A minibinder against the cystatin domain of antihemorrhagic factor HSF

The starting design is a 70-residue minibinder that rests three strands and a loop against the target's strands and an adjoining loop. The target is the fetuin-A-type cystatin domain of antihemorrhagic factor HSF from Protobothrops flavoviridis. All structures and outcomes here are computed predictions, and none has been measured.

Target sequence: RNCSKCPILLPPNNPHVVDSVEYVLNKHNEKLSGHIYEVLEISRGQHKYEPEAYYLEFVIVEINCTAQEAHDDHHQCHPYTAGEDHIAFCRSTVFRSHASLEKPKDEKFESNCV

Starting binder sequence: MSVQTLRVHFLKPDGKKSYIEVEIRDPELVAKARRERPLFYDDLPEDVKRKVDEYRRRGYKLLAVLPLQQ

Predicted complex (target, then binder):
Amino acid sequence: RNCSKCPILLPPNNPHVVDSVEYVLNKHNEKLSGHIYEVLEISRGQHKYEPEAYYLEFVIVEINCTAQEAHDDHHQCHPYTAGEDHIAFCRSTVFRSHASLEKPKDEKFESNCV
Amino acid sequence: MSVQTLRVHFLKPDGKKSYIEVEIRDPELVAKARRERPLFYDDLPEDVKRKVDEYRRRGYKLLAVLPLQQ
Repeated sequence: RNCSKCPILLPPNNPHVVDSVEYVLNKHNEKLSGHIYEVLEISRGQHKYEPEAYYLEFVIVEINCTAQEAHDDHHQCHPYTAGEDHIAFCRSTVFRSHASLEKPKDEKFESNCV
Repeated sequence: MSVQTLRVHFLKPDGKKSYIEVEIRDPELVAKARRERPLFYDDLPEDVKRKVDEYRRRGYKLLAVLPLQQ
């Protein structure tokens, strides 16, 4: 598509896609009082120029650590391996206020993980 | 094209994640894979199950089977 206001598909390994997924995941994990999640797979990333936004689809897996335990370099964390109950599928949007920022910081976002 | 690629995600014995990619061609299973994420071990064709079992015997743990999106 050749529309500057239309979302454009990006590779899942695009740095801005990866950074946006990490931002959303960090915000998701901040709300959790128990075990947190890490990225298993980034399925899709799209970029829209005006207003600037990243549209993200990614898969997360629960790890056997709380946020505090994961912050501790001496604590080993690994994904749970039993059943589908430990994975979730996320669809998220990160709105960018200015293109000058390399990584999202205090950006508005929407996210739904199921 | 009636080929669907699956990513089979594992936890290795060293605690790190990895995956392999396998192709499925059975039209009924391809259709299921395109409707449903994730797929489960029991959904897999016998040849893919055998491959997964080989990894499991080496100490790998199955995390997820995810159809690649187009």

On the binder's first strand, Arg7 forms a salt bridge with target Glu41, while His9 hydrogen bonds to that glutamate and lies against target Leu40. Binder Leu11 meets the target loop at His78, Pro79 and Thr81. From the second strand, binder Lys17 pairs with target Glu38 and runs alongside target Leu40 and Pro79.

On the binder's third strand, Lys61 touches target Thr81, Leu63 rests on target Pro79 and Thr81, and Leu66 covers target Glu41, Val59 and Phe89. In the binder loop, Arg37 and Pro38 both lean on target Phe89, Arg37 also forms a salt bridge with target Glu41, and Phe40 touches target Glu84. This design is the first baseline, meaning the best design so far, on which each mutation is made and against which it is judged.

Trial 1, L62V, leaves predicted binding about the same. Leucine and valine at this third-strand position both only graze target Thr81, so the shorter side chain has little to give up. Elsewhere, binder Phe40 picks up target Gly83, and binder Arg37 loses its salt bridge to target Glu41. The baseline keeps Leu62.

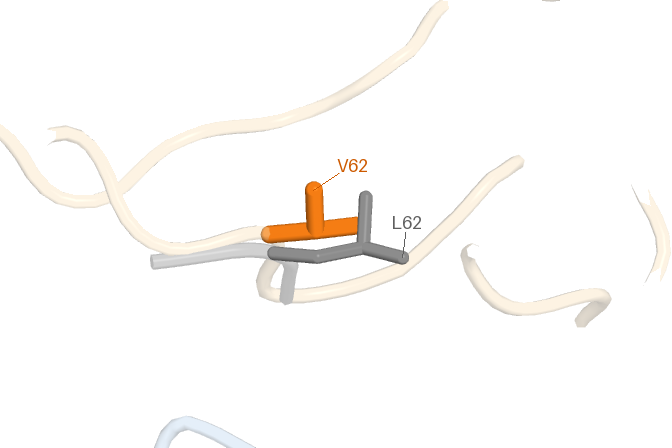
L62V is shown with the old side chain in gray and the new one in orange; target residues are blue in close-ups, though none is near enough to be drawn here. In every panel, a dashed line is a polar contact in that particular model; the text goes by what most predictions agree on, which may be fewer bonds.

Trial 2, H9Y, gives a large predicted loss. Histidine on the first strand both contacts target Leu40 and hydrogen bonds to target Glu41, whereas the tyrosine variant cannot be placed reliably on the target. The longer side chain probably cannot fit the same space while presenting a donor to the glutamate. His9 stays.

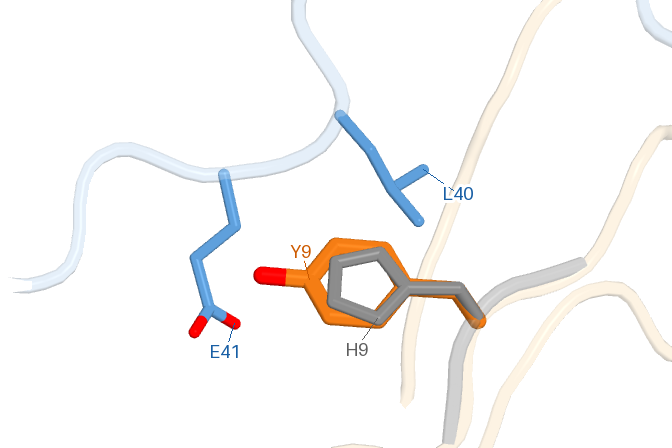
H9Y is overlaid on the baseline pose, beside target Leu40 and Glu41.

In trial 3, L63Y makes a poorer predicted binder. The third-strand leucine rests on target Pro79 and Thr81, but with tyrosine the binder sits differently, and the ring lies against target Val59, Ile87 and Phe89. A bulky aromatic group may be hard to accommodate beside the target loop, and reaching another hydrophobic patch does not appear to compensate. The mutation is dropped.

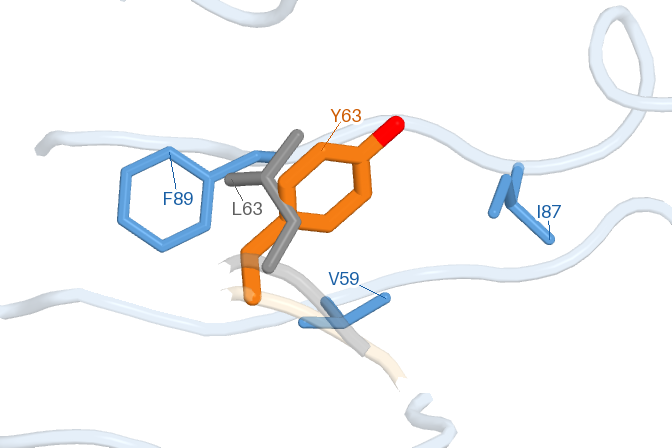
L63Y is shown with target Val59, Ile87 and Phe89, with the baseline binder overlaid on the variant's pose.

Trial 4, V48I, is neutral in the prediction. The position lies in the binder's second helix, where neither side chain keeps a consistent contact with the target. The salt bridge from binder Arg37 to target Glu41 again disappears without evident cost, which suggests that it contributes little. Val48 is retained.

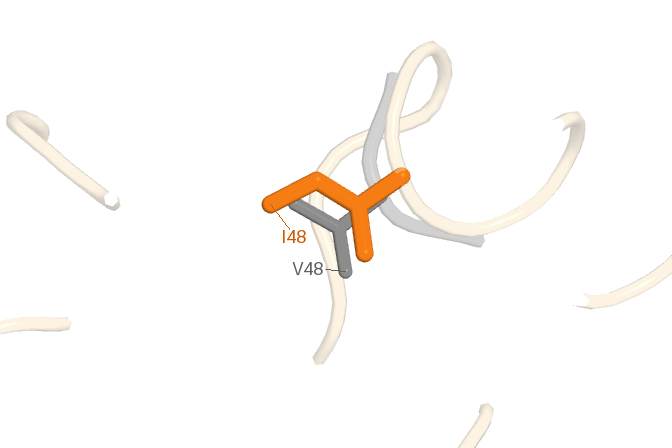
V48I is shown with no target residue near enough to be drawn.

Trial 5, L63I, brings a predicted gain. Leucine touches target Pro79 and Thr81, while isoleucine keeps the proline and exchanges the threonine for target Leu40. The two side chains are the same size, but isoleucine branches closer to the backbone, a shape that generally suits strands. That preference and the more hydrophobic partner plausibly account for the gain. L63I is carried forward into the baseline.

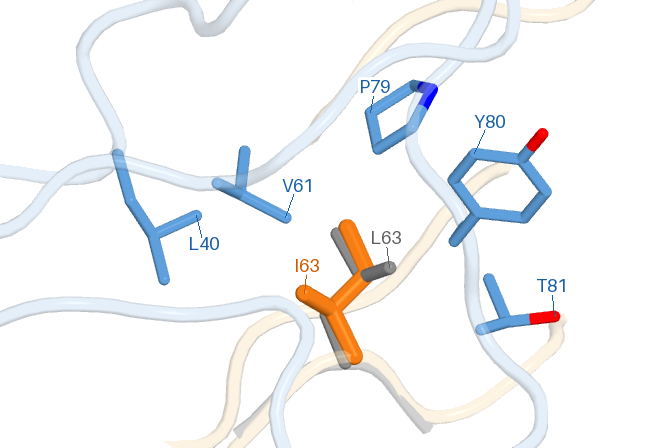
L63I is shown among target Leu40, Val61, Pro79, Tyr80 and Thr81.

With K17Y, trial 6 produces a far poorer predicted binder. The second-strand lysine does two jobs: its amino group pairs with target Glu38, and its hydrocarbon stem lies along target Leu40 and Pro79. The tyrosine variant has no dependable pose. Tyrosine removes the charge and puts a rigid ring in place of a flexible chain, and either change could be responsible. Lys17 stays.

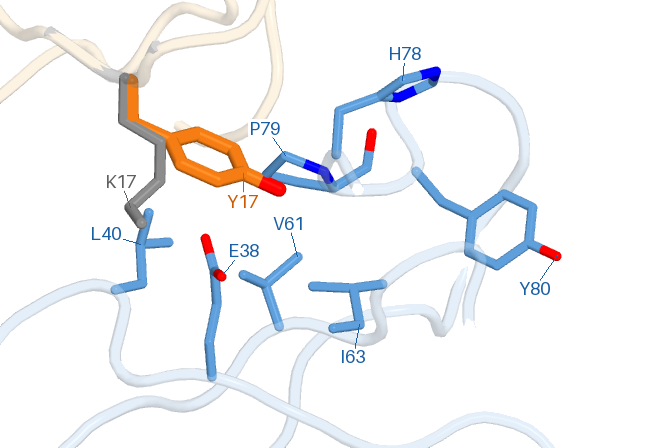
K17Y is overlaid on the baseline pose, with target residues including Glu38, Leu40 and Pro79.

Trial 7 makes L66P, and the predicted loss is large. Leucine reaches from the third strand to target Glu41, Val59 and Phe89, but with proline no convincing arrangement of the complex emerges. Proline has less reach and lacks a backbone amide hydrogen, so it probably both uncovers this patch and disturbs the strand. The baseline is unchanged.

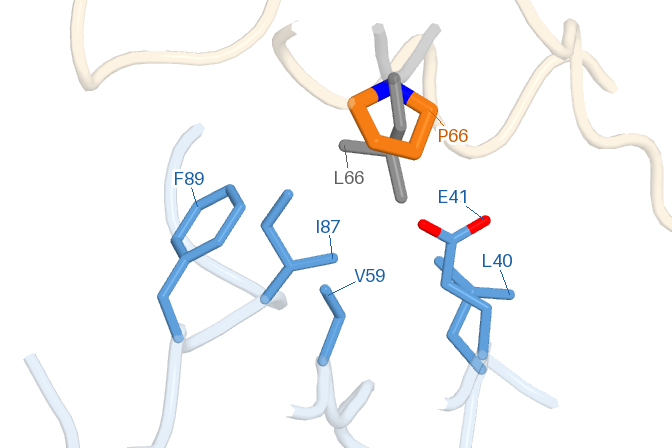
L66P is overlaid on the baseline pose, near target Leu40, Glu41, Val59, Ile87 and Phe89.

In trial 8, R7H also causes a large predicted loss. Arginine on the first strand forms a salt bridge with target Glu41. Histidine, in an altered pose, only brushes target Ala82 and Gly83. Being shorter and mostly uncharged at neutral pH, it is unlikely to sustain the ion pair. Binder Arg7 is kept, and its bridge seems to matter more than the one from binder Arg37 to the same glutamate.

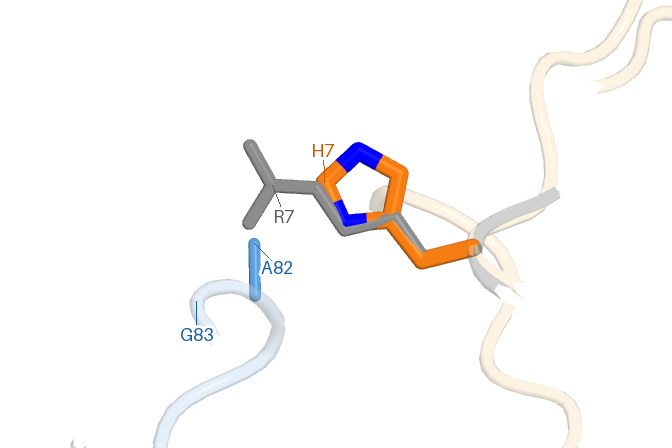
R7H is shown with target Ala82 and Gly83, with the baseline binder overlaid on the variant's pose.

Trial 9, L66R, yields a much poorer predicted binder. The leucine's contacts with target Glu41, Val59 and Phe89 give way to a different docking, in which arginine hydrogen bonds to the backbone of target Tyr80 and lies against target Thr81 and Ile87. Despite the nearby glutamate, the original site appears to need a nonpolar side chain. Leu66 remains.

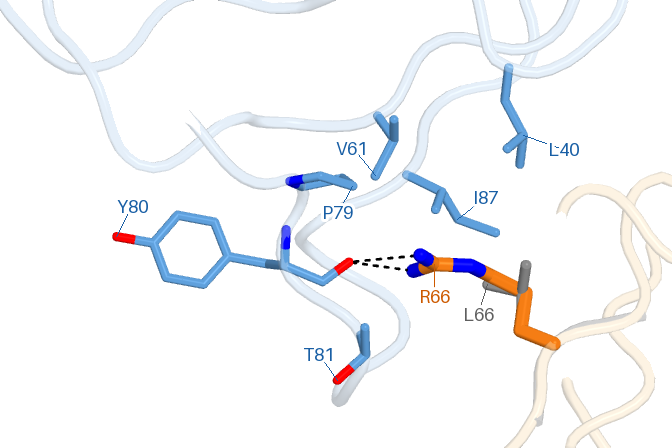
L66R is shown with target residues including Tyr80, Thr81 and Ile87, with the baseline binder overlaid on the variant's pose.

Trial 10 introduces H9F, at a large predicted loss. The histidine's contacts with target Leu40 and Glu41 are gone, and the binder shifts so that phenylalanine meets target Gly83, Glu84 and Ile87. Phenylalanine has no side-chain donor for the glutamate. Since tyrosine has one and also fares badly, the size of the ring and the placement of the donor probably both count. His9 is retained.

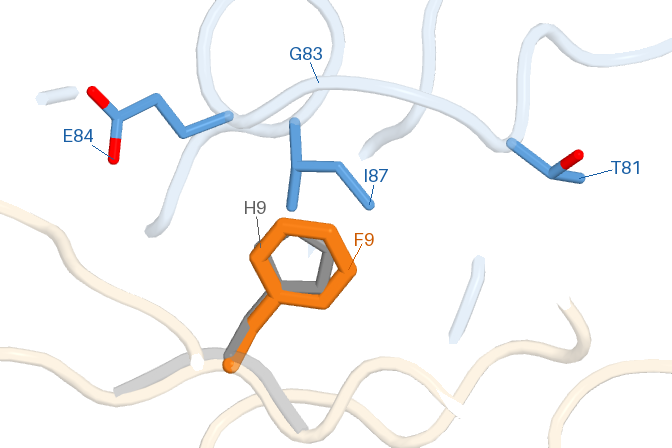
H9F is shown with target Thr81, Gly83, Glu84 and Ile87, with the baseline binder overlaid on the variant's pose.

The I63Q variant of trial 11 is a far poorer predicted binder. Isoleucine sits against target Leu40 and Pro79, whereas glutamine leaves the binder's placement uncertain. Burying a polar amide against these nonpolar residues would likely cost it hydrogen bonds to water without replacing them. Together with the tyrosine result, this points to a medium-sized aliphatic side chain here, and the baseline keeps Ile63.

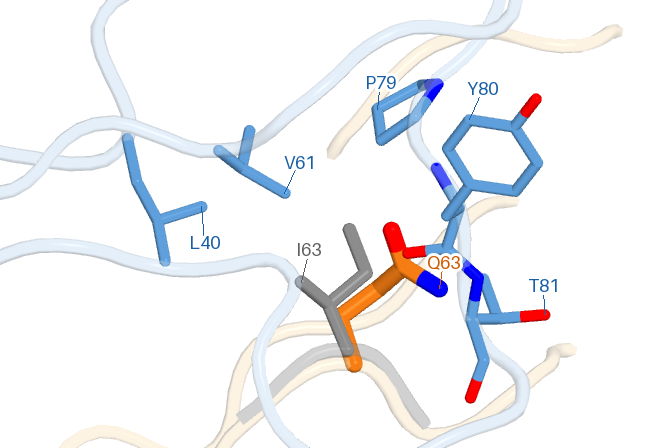
I63Q is overlaid on the baseline pose, among target Leu40, Val61, Pro79, Tyr80 and Thr81.

Trial 12 repeats H9Y, now on the baseline containing L63I, and again gives a large predicted loss. This time a pose is obtained, but a different one. In place of histidine's contacts with target Leu40 and Glu41, tyrosine hydrogen bonds to the backbone of target Gly83 and touches target Glu84 and Ile87. A hydrogen bond made elsewhere seems to be no substitute for the original, and the mutation is dropped.

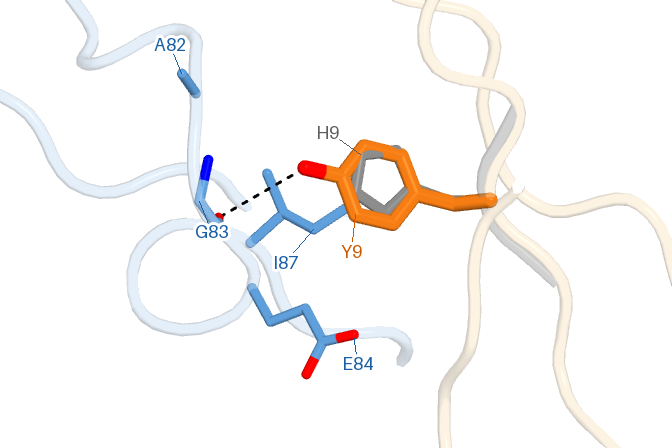
H9Y is shown with target Ala82, Gly83, Glu84 and Ile87, with the baseline binder overlaid on the variant's pose.

In trial 13, A64W leads to a large predicted loss. This third-strand alanine makes only light contact with target Leu40 and Ile87, and the tryptophan variant finds no well-defined position on the target. A light contact need not mean spare room: the methyl group may occupy a gap too narrow for an indole ring. Ala64 stays.

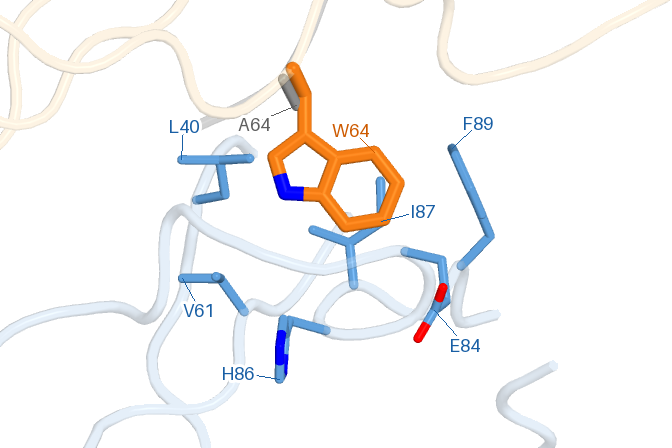
A64W is overlaid on the baseline pose, with target residues including Leu40, Ile87 and Phe89.

Trial 14, A64F, likewise makes a much poorer predicted binder. Where alanine skims target Leu40 and Ile87, phenylalanine presses against target Glu84 and Ile87 with the binder repositioned. Both aromatic replacements support the inference that a small residue lets this strand lie close to the target. The baseline is unchanged.

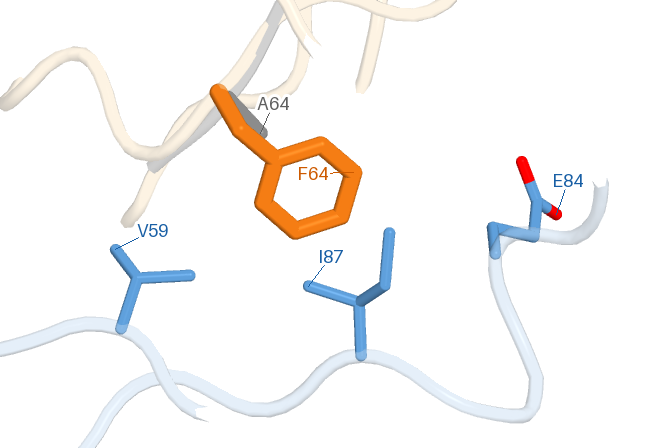
A64F is shown with target Val59, Glu84 and Ile87, with the baseline binder overlaid on the variant's pose.

For L66F in trial 15, the result is a large predicted loss. Phenylalanine keeps leucine's contact with target Val59 and adds target Leu40, but gives up target Glu41 and Phe89. Binder Phe40 also gains target Gly83, and binder Arg37 loses its salt bridge, though both shifts occur harmlessly in trial 1. Hydrophobicity alone thus seems insufficient, and the proline, arginine and phenylalanine results together suggest that leucine's shape matters. Leu66 is kept.

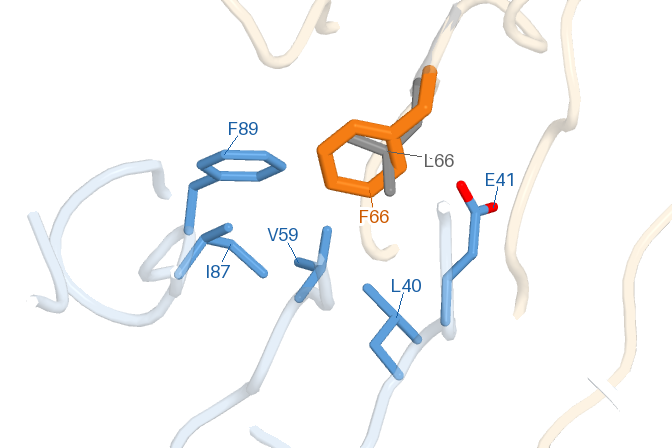
L66F is shown among target Leu40, Glu41, Val59, Ile87 and Phe89.

Trial 16, P38R, gives a better predicted binder. In the baseline, this loop proline lies against target Ile87 and Phe89. Arginine preserves those contacts and adds a salt bridge to target Asp85, while neighboring binder Arg37 loses its bridge to target Glu41. The likely advantage is a side chain long enough to cover the hydrophobic surface and carry a positive charge to the acid beside it. P38R joins L63I in the baseline.

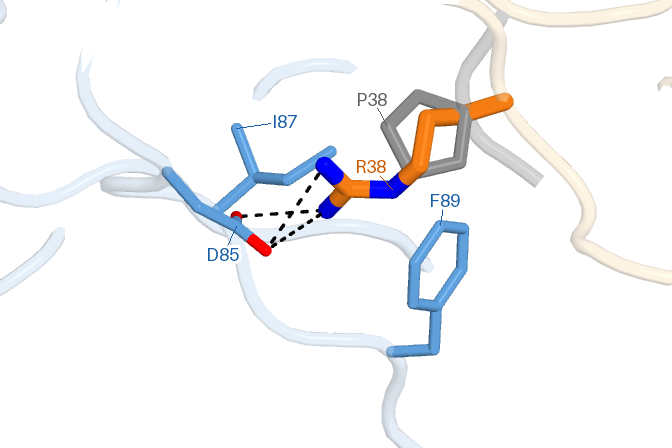
P38R is shown with target Asp85, Ile87 and Phe89.

Trial 17 applies H9F to this baseline, and the predicted loss is again large. As in trial 10, histidine's contacts with target Leu40 and Glu41 are replaced, in a changed pose, by phenylalanine's contacts with target Gly83, Glu84 and Ile87. The new loop arginine does not make the histidine dispensable, and His9 stays.

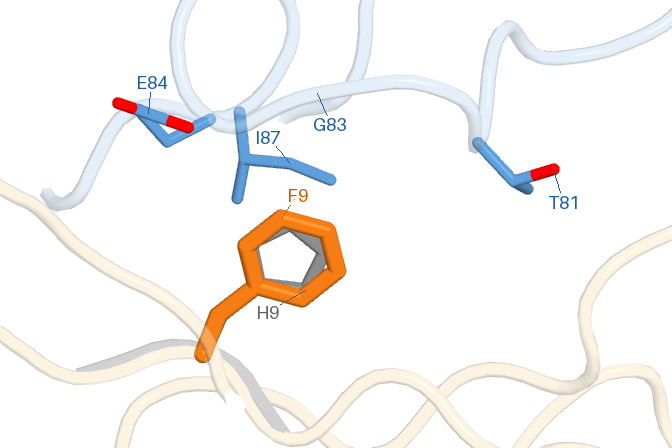
H9F is shown beside target Thr81, Gly83, Glu84 and Ile87, with the baseline binder overlaid on the variant's pose.

The best design of the series carries L63I and P38R. It is a far better predicted binder than the starting design, and its interface is modelled with confidence.

Final binder sequence: MSVQTLRVHFLKPDGKKSYIEVEIRDPELVAKARRERRLFYDDLPEDVKRKVDEYRRRGYKLIAVLPLQQ

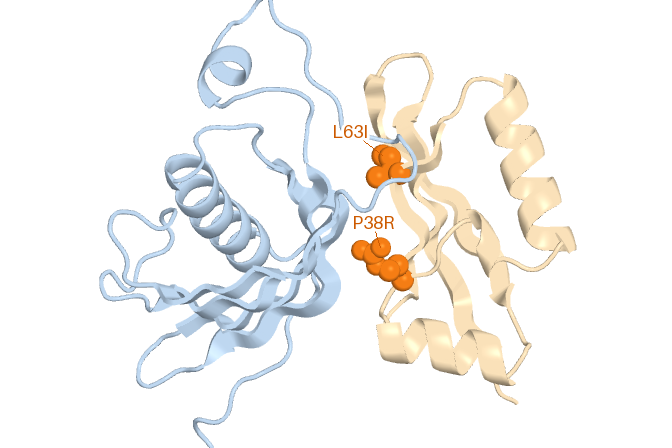
The whole final complex is shown with the target in pale blue, the binder in pale orange and the side chains changed by L63I and P38R as orange spheres.

The predictions favor a binder that covers the target's hydrophobic surface at Leu40, Val59, Pro79, Ile87 and Phe89 while pairing with the acids around it. On the polar side, they favor binder Arg7 and His9 facing target Glu41, binder Lys17 facing target Glu38, and binder Arg38 reaching target Asp85. On the nonpolar side, they favor the binder's branched Ile63 against target Leu40 and Pro79, its small Ala64 against target Ile87, and its Leu66 over target Val59 and Phe89. Binder Leu11 and Lys61 also touch the target loop, but their preferences are untested.

The conservative mutations at binder positions 48 and 62 make little predicted difference, and the salt bridge from binder Arg37 appears dispensable. The predictions weigh against phenylalanine or tyrosine at binder position 9, histidine at 7, tyrosine at 17, a bulky or polar residue at 63, a large ring at 64, and proline, arginine or phenylalanine at 66. Overall, they favor compact aliphatic side chains on the third strand, a histidine placed for its hydrogen bond, and long, positively charged side chains where the target offers a carboxylate to pair with.